User: The target is the sporulation protein YunB from an uncultured Intestinimonas species: MGSLLGIAAAALLLSSVERQLRPVLETMAEAEAKNKIVEIMDRAIAEELSAGGTTYEDLIHIETDEAGEISALTSDMSALNRLRTEILRTIVADLDTLSGSELSIPVGNLTGIHILSGKGASLPIEVIAVGSVHGDYRHHFENAGINQTRHQISLELTVTAEILLPGETLHTQVTADIPVAETVIVGPVPDTYLQLGADA

The starting nanobody, numbered sequentially along its chain, is: QVQLQESGGGLVQAGGSLRLSCAASGTSGIVERDGWYRQAPGKQREWVAGINDDGSTEYADFVKGRFTISRDNAKNTVFLQMNSLKPEDTAVYYCNRLVLSDGSYDLPWGKGTQVTVSS

All structures and binding outcomes here are computed predictions, with none measured in an experiment.

What is the expected effect of S104K, in the nanobody's CDR3?

Model: It is expected to diminish binding sharply. In the parent, Ser104 hydrogen-bonds to the backbone of target Val133 and rests against target His134. With lysine, no reliable bound arrangement emerges. A long, charged side chain may fit poorly so close to the target's strand.

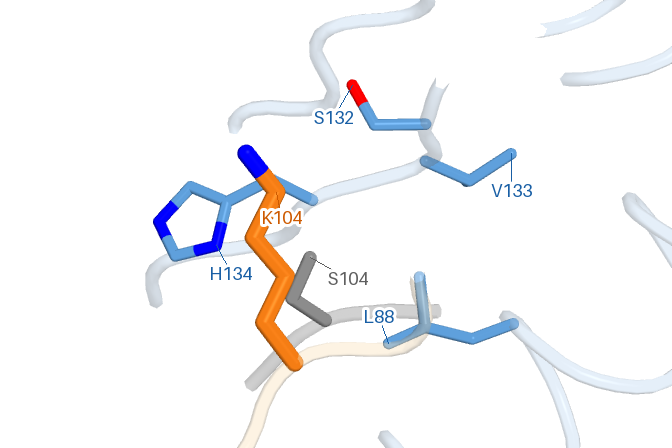
S104K laid onto the parent's pose near target Leu88, Ser132, Val133 and His134, with the old side chain gray, the new one orange and target residues blue. Here and below, any dashes link polar atoms that lie close in one sampled model; some don't hold up in repeat predictions, and the text doesn't count them.

User: True or false: the L98H variant, also changed in CDR3, binds less tightly than the parent.

Model: False; it is predicted to bind more tightly, and becomes the parent. Leucine and histidine both only graze target Val92. Binder Leu100 gains contact with target Thr85, while binder Tyr37, Ser104 and Tyr105 each lose a hydrogen bond. These contacts don't readily explain the gain.

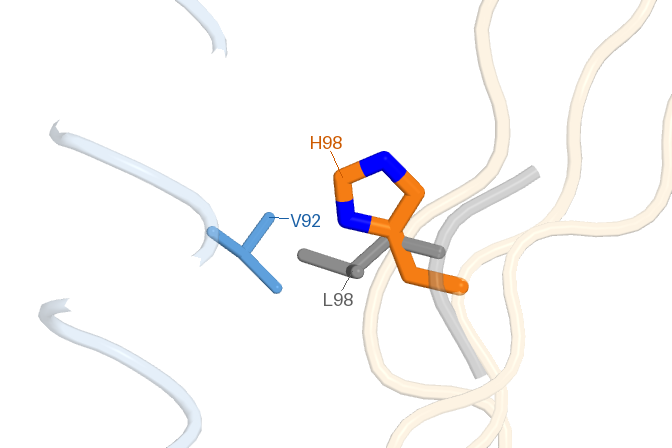
L98H beside target Val92.

User: Relative to the parent, is the Y105F variant a tighter or a looser binder?

Model: Neither; predicted affinity is about the same, so Tyr105 stays. Both CDR3 rings lie against Leu88, Arg89 and Val92 on the target's helix, and both residues keep a backbone hydrogen bond with target Val133. The ring appears to matter more than its hydroxyl.

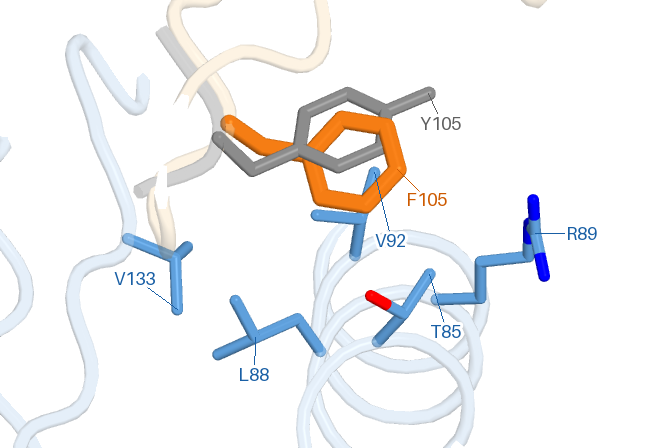
Y105F among target Thr85, Leu88, Arg89, Val92 and Val133.

User: With D106Y in CDR3, is binding tightened or loosened?

Model: Greatly loosened, going by the prediction, so the parent stands. Asp106 only brushes target Gly131 and Ser132, whereas tyrosine presses against Ser132. Added contact does not help here, and the contacts leave the loss unexplained.

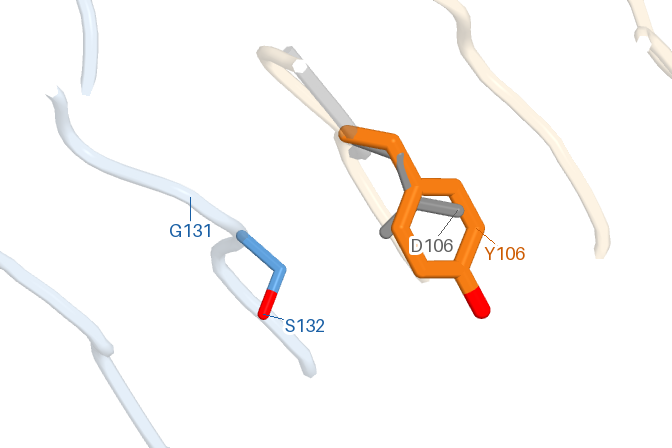
D106Y beside target Gly131 and Ser132.

User: What should D102P and Y105E together do to binding?

Model: They are expected to diminish it severely, and neither is kept. The variant has no dependable docked structure. Proline cannot make the salt bridge from CDR3 Asp102 to target Arg84, and glutamate puts a charge where the Tyr105 ring covers target Leu88 and Val92. Either could be responsible.

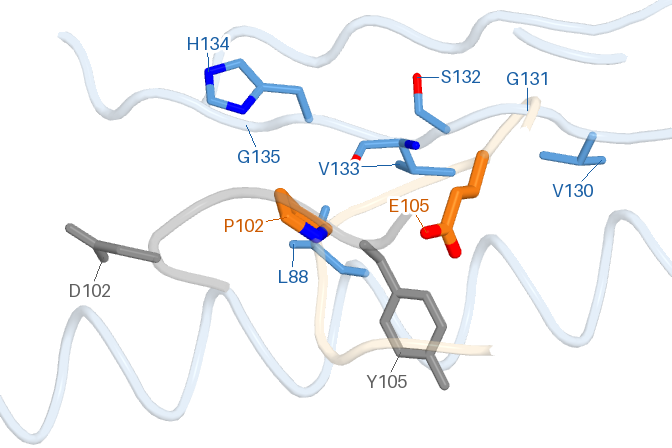
D102P and Y105E laid onto the parent's pose, with target Leu88 and Val130 through Gly135.

User: True or false: the L107N variant binds less tightly than the parent.

Model: True; it is predicted to bind far less tightly. CDR3 Leu107 nestles against target Val92, Val130 and Gly131, pairing with the backbone of Gly131. Asparagine gains a hydrogen bond to target Asp96 but loses the Val130 contact and that pairing. Binder Trp109 also loses its hydrogen bond to the Val130 backbone. A polar group seems ill suited between two valines.

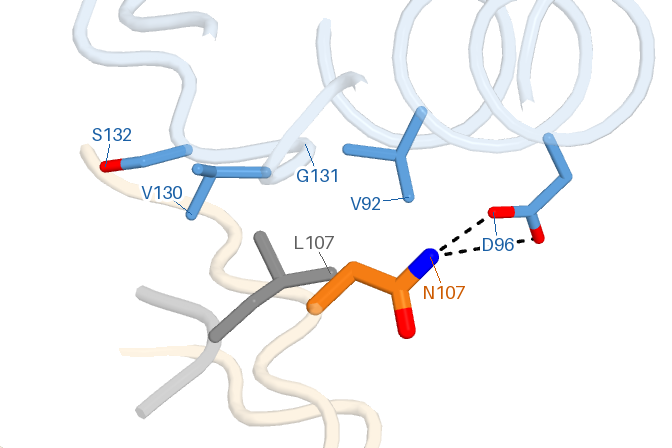
L107N with target Val92, Asp96, Val130, Gly131 and Ser132.

User: Is the L107D variant a tighter or a looser binder than the parent?

Model: Much looser in the prediction, which finds no convincing placement on the target. Aspartate would put a negative charge into the greasy spot that leucine fills, near the target's acidic Asp96. As with asparagine, the likely problem is polarity. Leu107 stays.

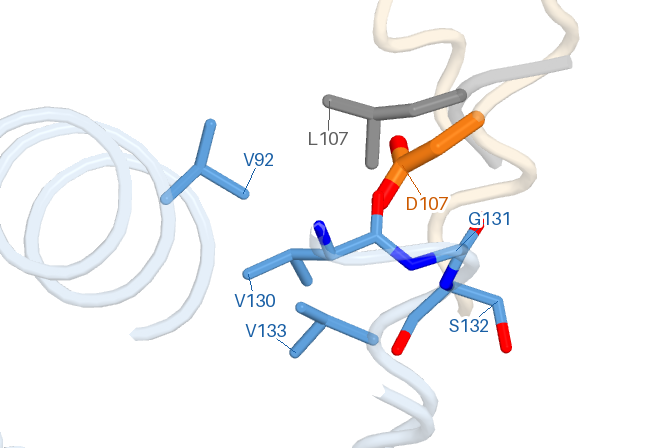
L107D with target Val92 and Val130 through Val133.

User: Does E32K, in CDR1, tighten or loosen binding?

Model: It loosens predicted binding, though less drastically, and is not kept. Glu32 forms a salt bridge with target Arg89, while lysine makes no lasting target contact. Losing that charge pair probably outweighs a new contact between binder Arg45 and target Ile128.

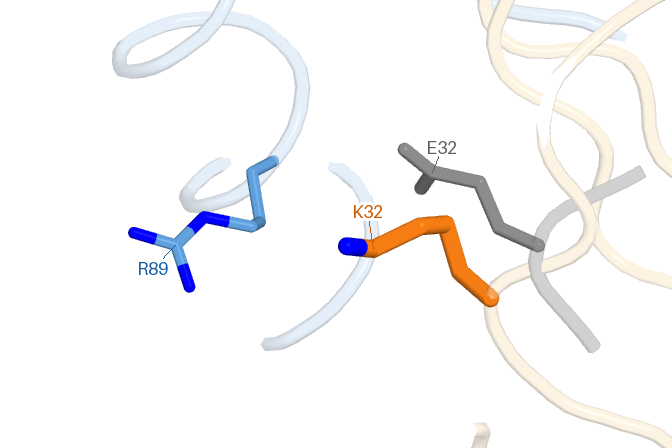
E32K near target Arg89.

User: What is the expected effect of L107I?

Model: It is expected to enhance binding, and this variant becomes the parent. Isoleucine keeps leucine's contacts with target Val92 and Val130 and the backbone bond with Gly131, though it no longer packs against that glycine. Binder Arg45 also reaches target Ile128. Isoleucine is hydrophobic and favors extended backbones, which may suit pairing with the target's strand.

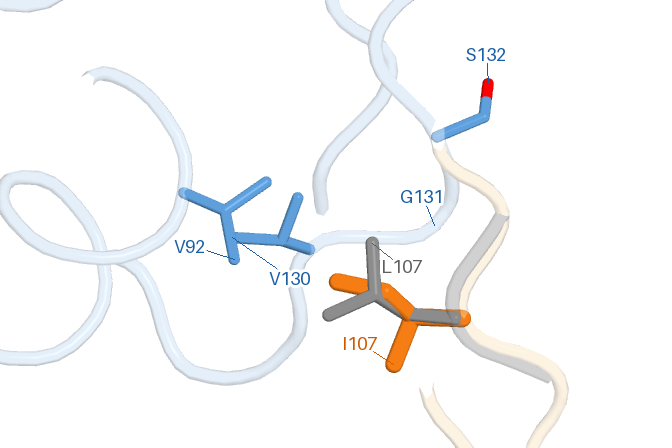
L107I with target Val92, Val130, Gly131 and Ser132.

User: True or false: the G103Y variant binds less tightly than the parent.

Model: False; predicted binding is roughly equal, so Gly103 stays. This CDR3 glycine hydrogen-bonds through its backbone to target His134 and Gly135. Tyrosine preserves those bonds and adds packing against target Arg84 and His134. Meanwhile, binder Asp102 trades its Arg84 salt bridge for a backbone hydrogen bond, so gains and losses may cancel.

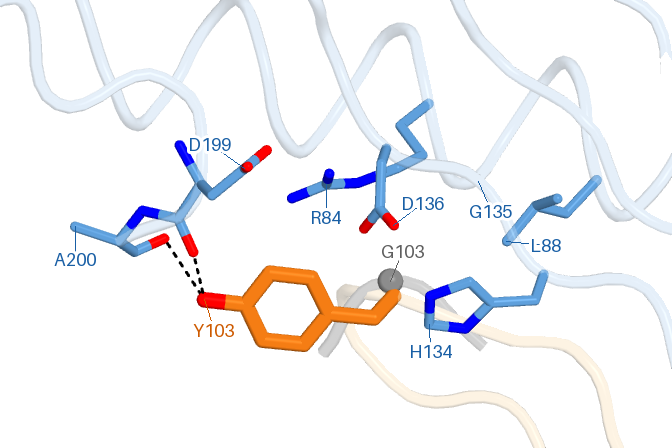
G103Y with target Arg84, Leu88, His134, Gly135, Asp136, Asp199 and Ala200.

User: Is the S104T variant tighter or looser than the parent?

Model: Neither; its computed affinity is close to the parent's, and serine is retained. In this parent, Ser104 only skims target Leu88, Val133 and His134. Threonine hydrogen-bonds to His134, while binder Trp109 loses its bond to the target Val130 backbone. A small hydroxyl-bearing residue seems acceptable where lysine is not.

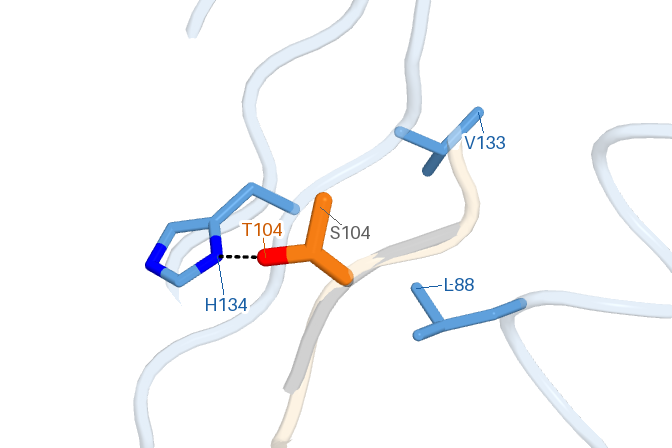
S104T with target Leu88, Val133 and His134.

User: With E32L and L100F together, is binding tightened or loosened?

Model: Substantially loosened, according to the prediction, so both are dropped. In CDR3, Phe100 extends leucine's contact with target Thr85 to Leu88. However, Leu32 hardly reaches target Arg89, and binder Asp102 loses its pairing with target Arg84. Two lost salt bridges are a plausible cause, though the changes' effects cannot be separated.

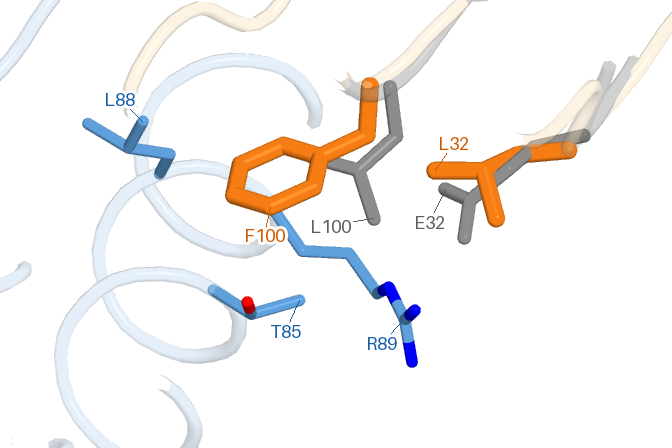
E32L and L100F with target Thr85, Leu88 and Arg89.

User: What is the expected effect of combining G103P and I107Y?

Model: Binding is expected to fall steeply, with no trustworthy complex, so the parent stands. Proline restricts the backbone and lacks an amide hydrogen, which could disrupt Gly103's bonds to target His134 and Gly135. Tyrosine may be too bulky for isoleucine's place against target Val92 and Val130. Either or both could be to blame.

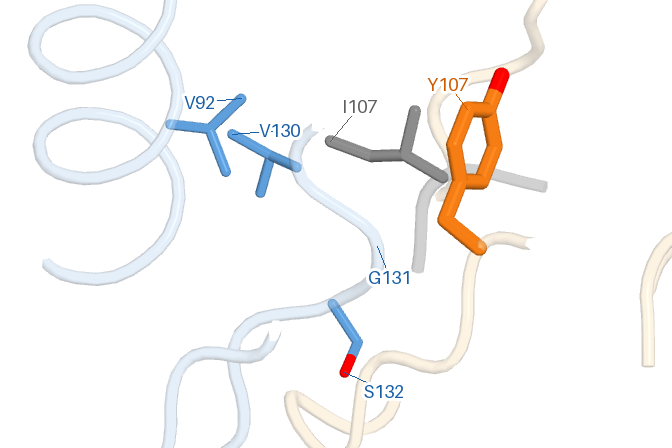
I107Y laid onto the parent's pose, with target Val92, Val130, Gly131 and Ser132.

User: True or false: the variant with Y105S and D106T binds less tightly than the parent.

Model: True; it is predicted to bind much less tightly, and settles into no clear binding mode. Serine cannot cover target Leu88, Arg89 and Val92 as Tyr105 does. That looks the likelier cause, but Asp106, despite its faint contacts, also resists replacement by tyrosine, so threonine may contribute. Neither change is kept.

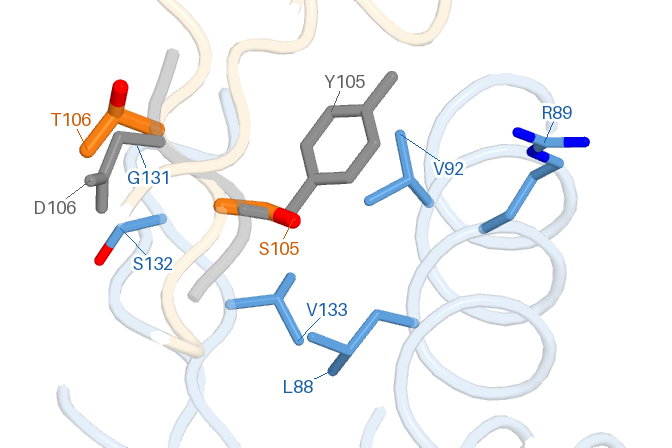
Y105S and D106T with target Leu88, Arg89, Val92 and Gly131 through Val133.

User: Is the variant with L100W and G103S a tighter or a looser binder?

Model: Far looser by prediction, so the parent stays. Trp100 adds target Leu88 to leucine's Thr85 contact. Ser103 keeps glycine's backbone bonds, touches target Arg84 and hydrogen-bonds to target His134 and Asp136. Yet the binder loses Asp102's salt bridge, Arg45's packing and Trp109's hydrogen bond. A large ring at 100 may shift the loop, but it is never tested alone.

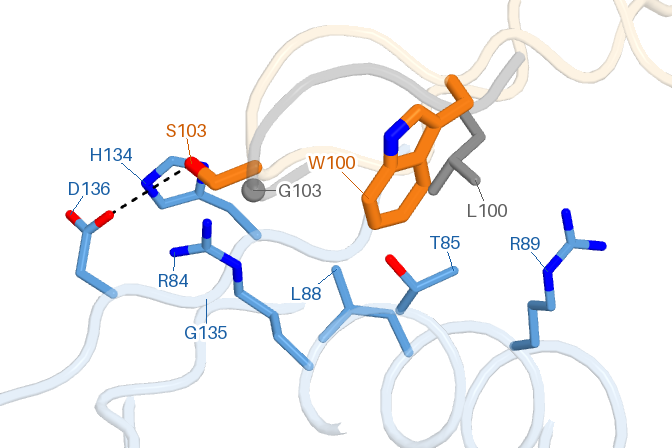
L100W and G103S with target Arg84, Thr85, Leu88, Arg89, His134, Gly135 and Asp136.

User: Does Y105R tighten or loosen binding?

Model: It loosens modelled binding greatly, and Tyr105 remains. Arginine keeps the backbone bond with target Val133 and touches target Arg89 and Val92, but loses tyrosine's contact with Leu88. It also brings a positive charge close to Arg89, so repulsion probably compounds the poorer packing.

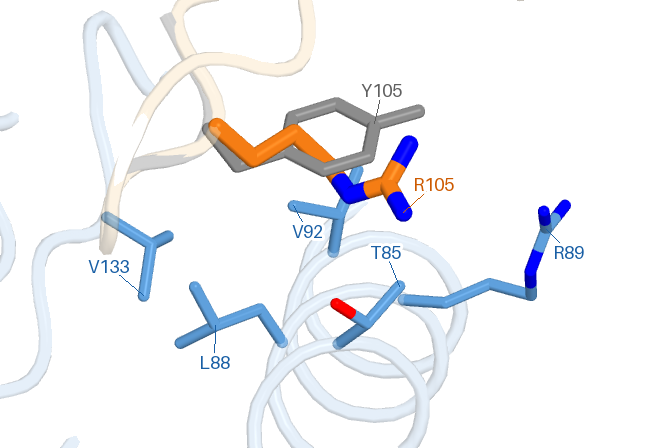
Y105R with target Thr85, Leu88, Arg89, Val92 and Val133.

User: What should G103V and P108F together do to binding?

Model: They are expected to enhance it, and both are kept. Val103 preserves glycine's backbone bonds and adds packing against target Arg84 and His134. CDR3 position 108 has no persistent target contact as either proline or phenylalanine. Binder Leu100 gains target Arg89 and binder Ser104 gains target His134, while Asp102 swaps its salt bridge for a backbone bond. Binder Ile107 and Trp109 lose contact with target Val92 and Ala129, respectively. Tyrosine at 103 makes similar contacts without a gain, so the credit cannot simply go to valine.

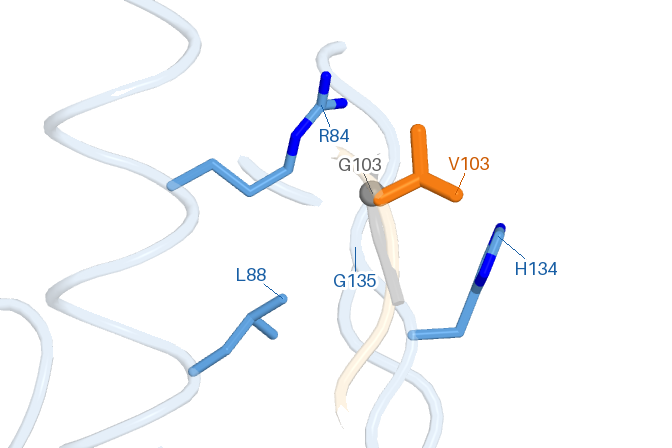
G103V with target Arg84, Leu88, His134 and Gly135.

User: Which design is best overall, and what does this target want from a binder?

Model: The best carries L98H, G103V, L107I and P108F, and is predicted to bind far better than the start, with a confidently modelled interface: QVQLQESGGGLVQAGGSLRLSCAASGTSGIVERDGWYRQAPGKQREWVAGINDDGSTEYADFVKGRFTISRDNAKNTVFLQMNSLKPEDTAVYYCNRHVLSDVSYDIFWGKGTQVTVSS

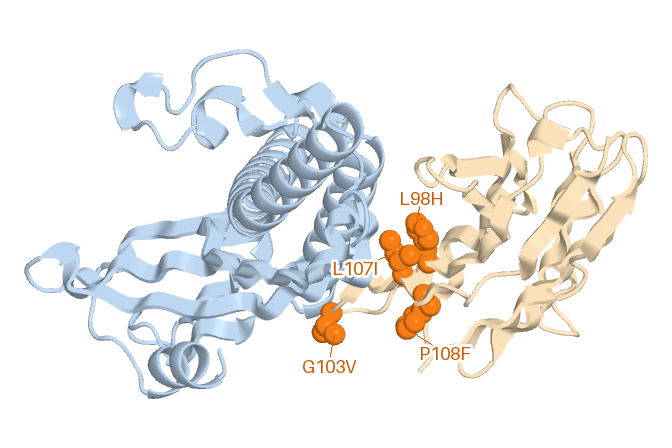
The whole final complex, with the target pale blue, the binder pale orange and side chains that differ from the start as orange spheres.

The predictions favor a CDR3 that pairs with the target's strand while laying hydrophobic side chains against the neighboring helix. Binder positions 103, 105 and 107 make backbone bonds to target Gly135, Val133 and Gly131, respectively. Position 105 needs an uncharged aromatic ring over target Leu88, Arg89 and Val92. Position 107 needs an aliphatic side chain against target Val130, preferably isoleucine.

Around this core, the predictions favor binder Glu32 opposite target Arg89, leucine at 100 against the helix, serine or threonine at 104, and keeping Asp102 and Asp106. Position 103 accepts glycine, tyrosine or, alongside Phe108, valine. His98 helps for reasons the contacts leave unclear.

They disfavor positive charge at binder positions 32, 104 and 105, polar residues at 107, and tyrosine at 106. Prolines at 102 or 103 and large rings at 100 also look risky, though they appear only in paired changes.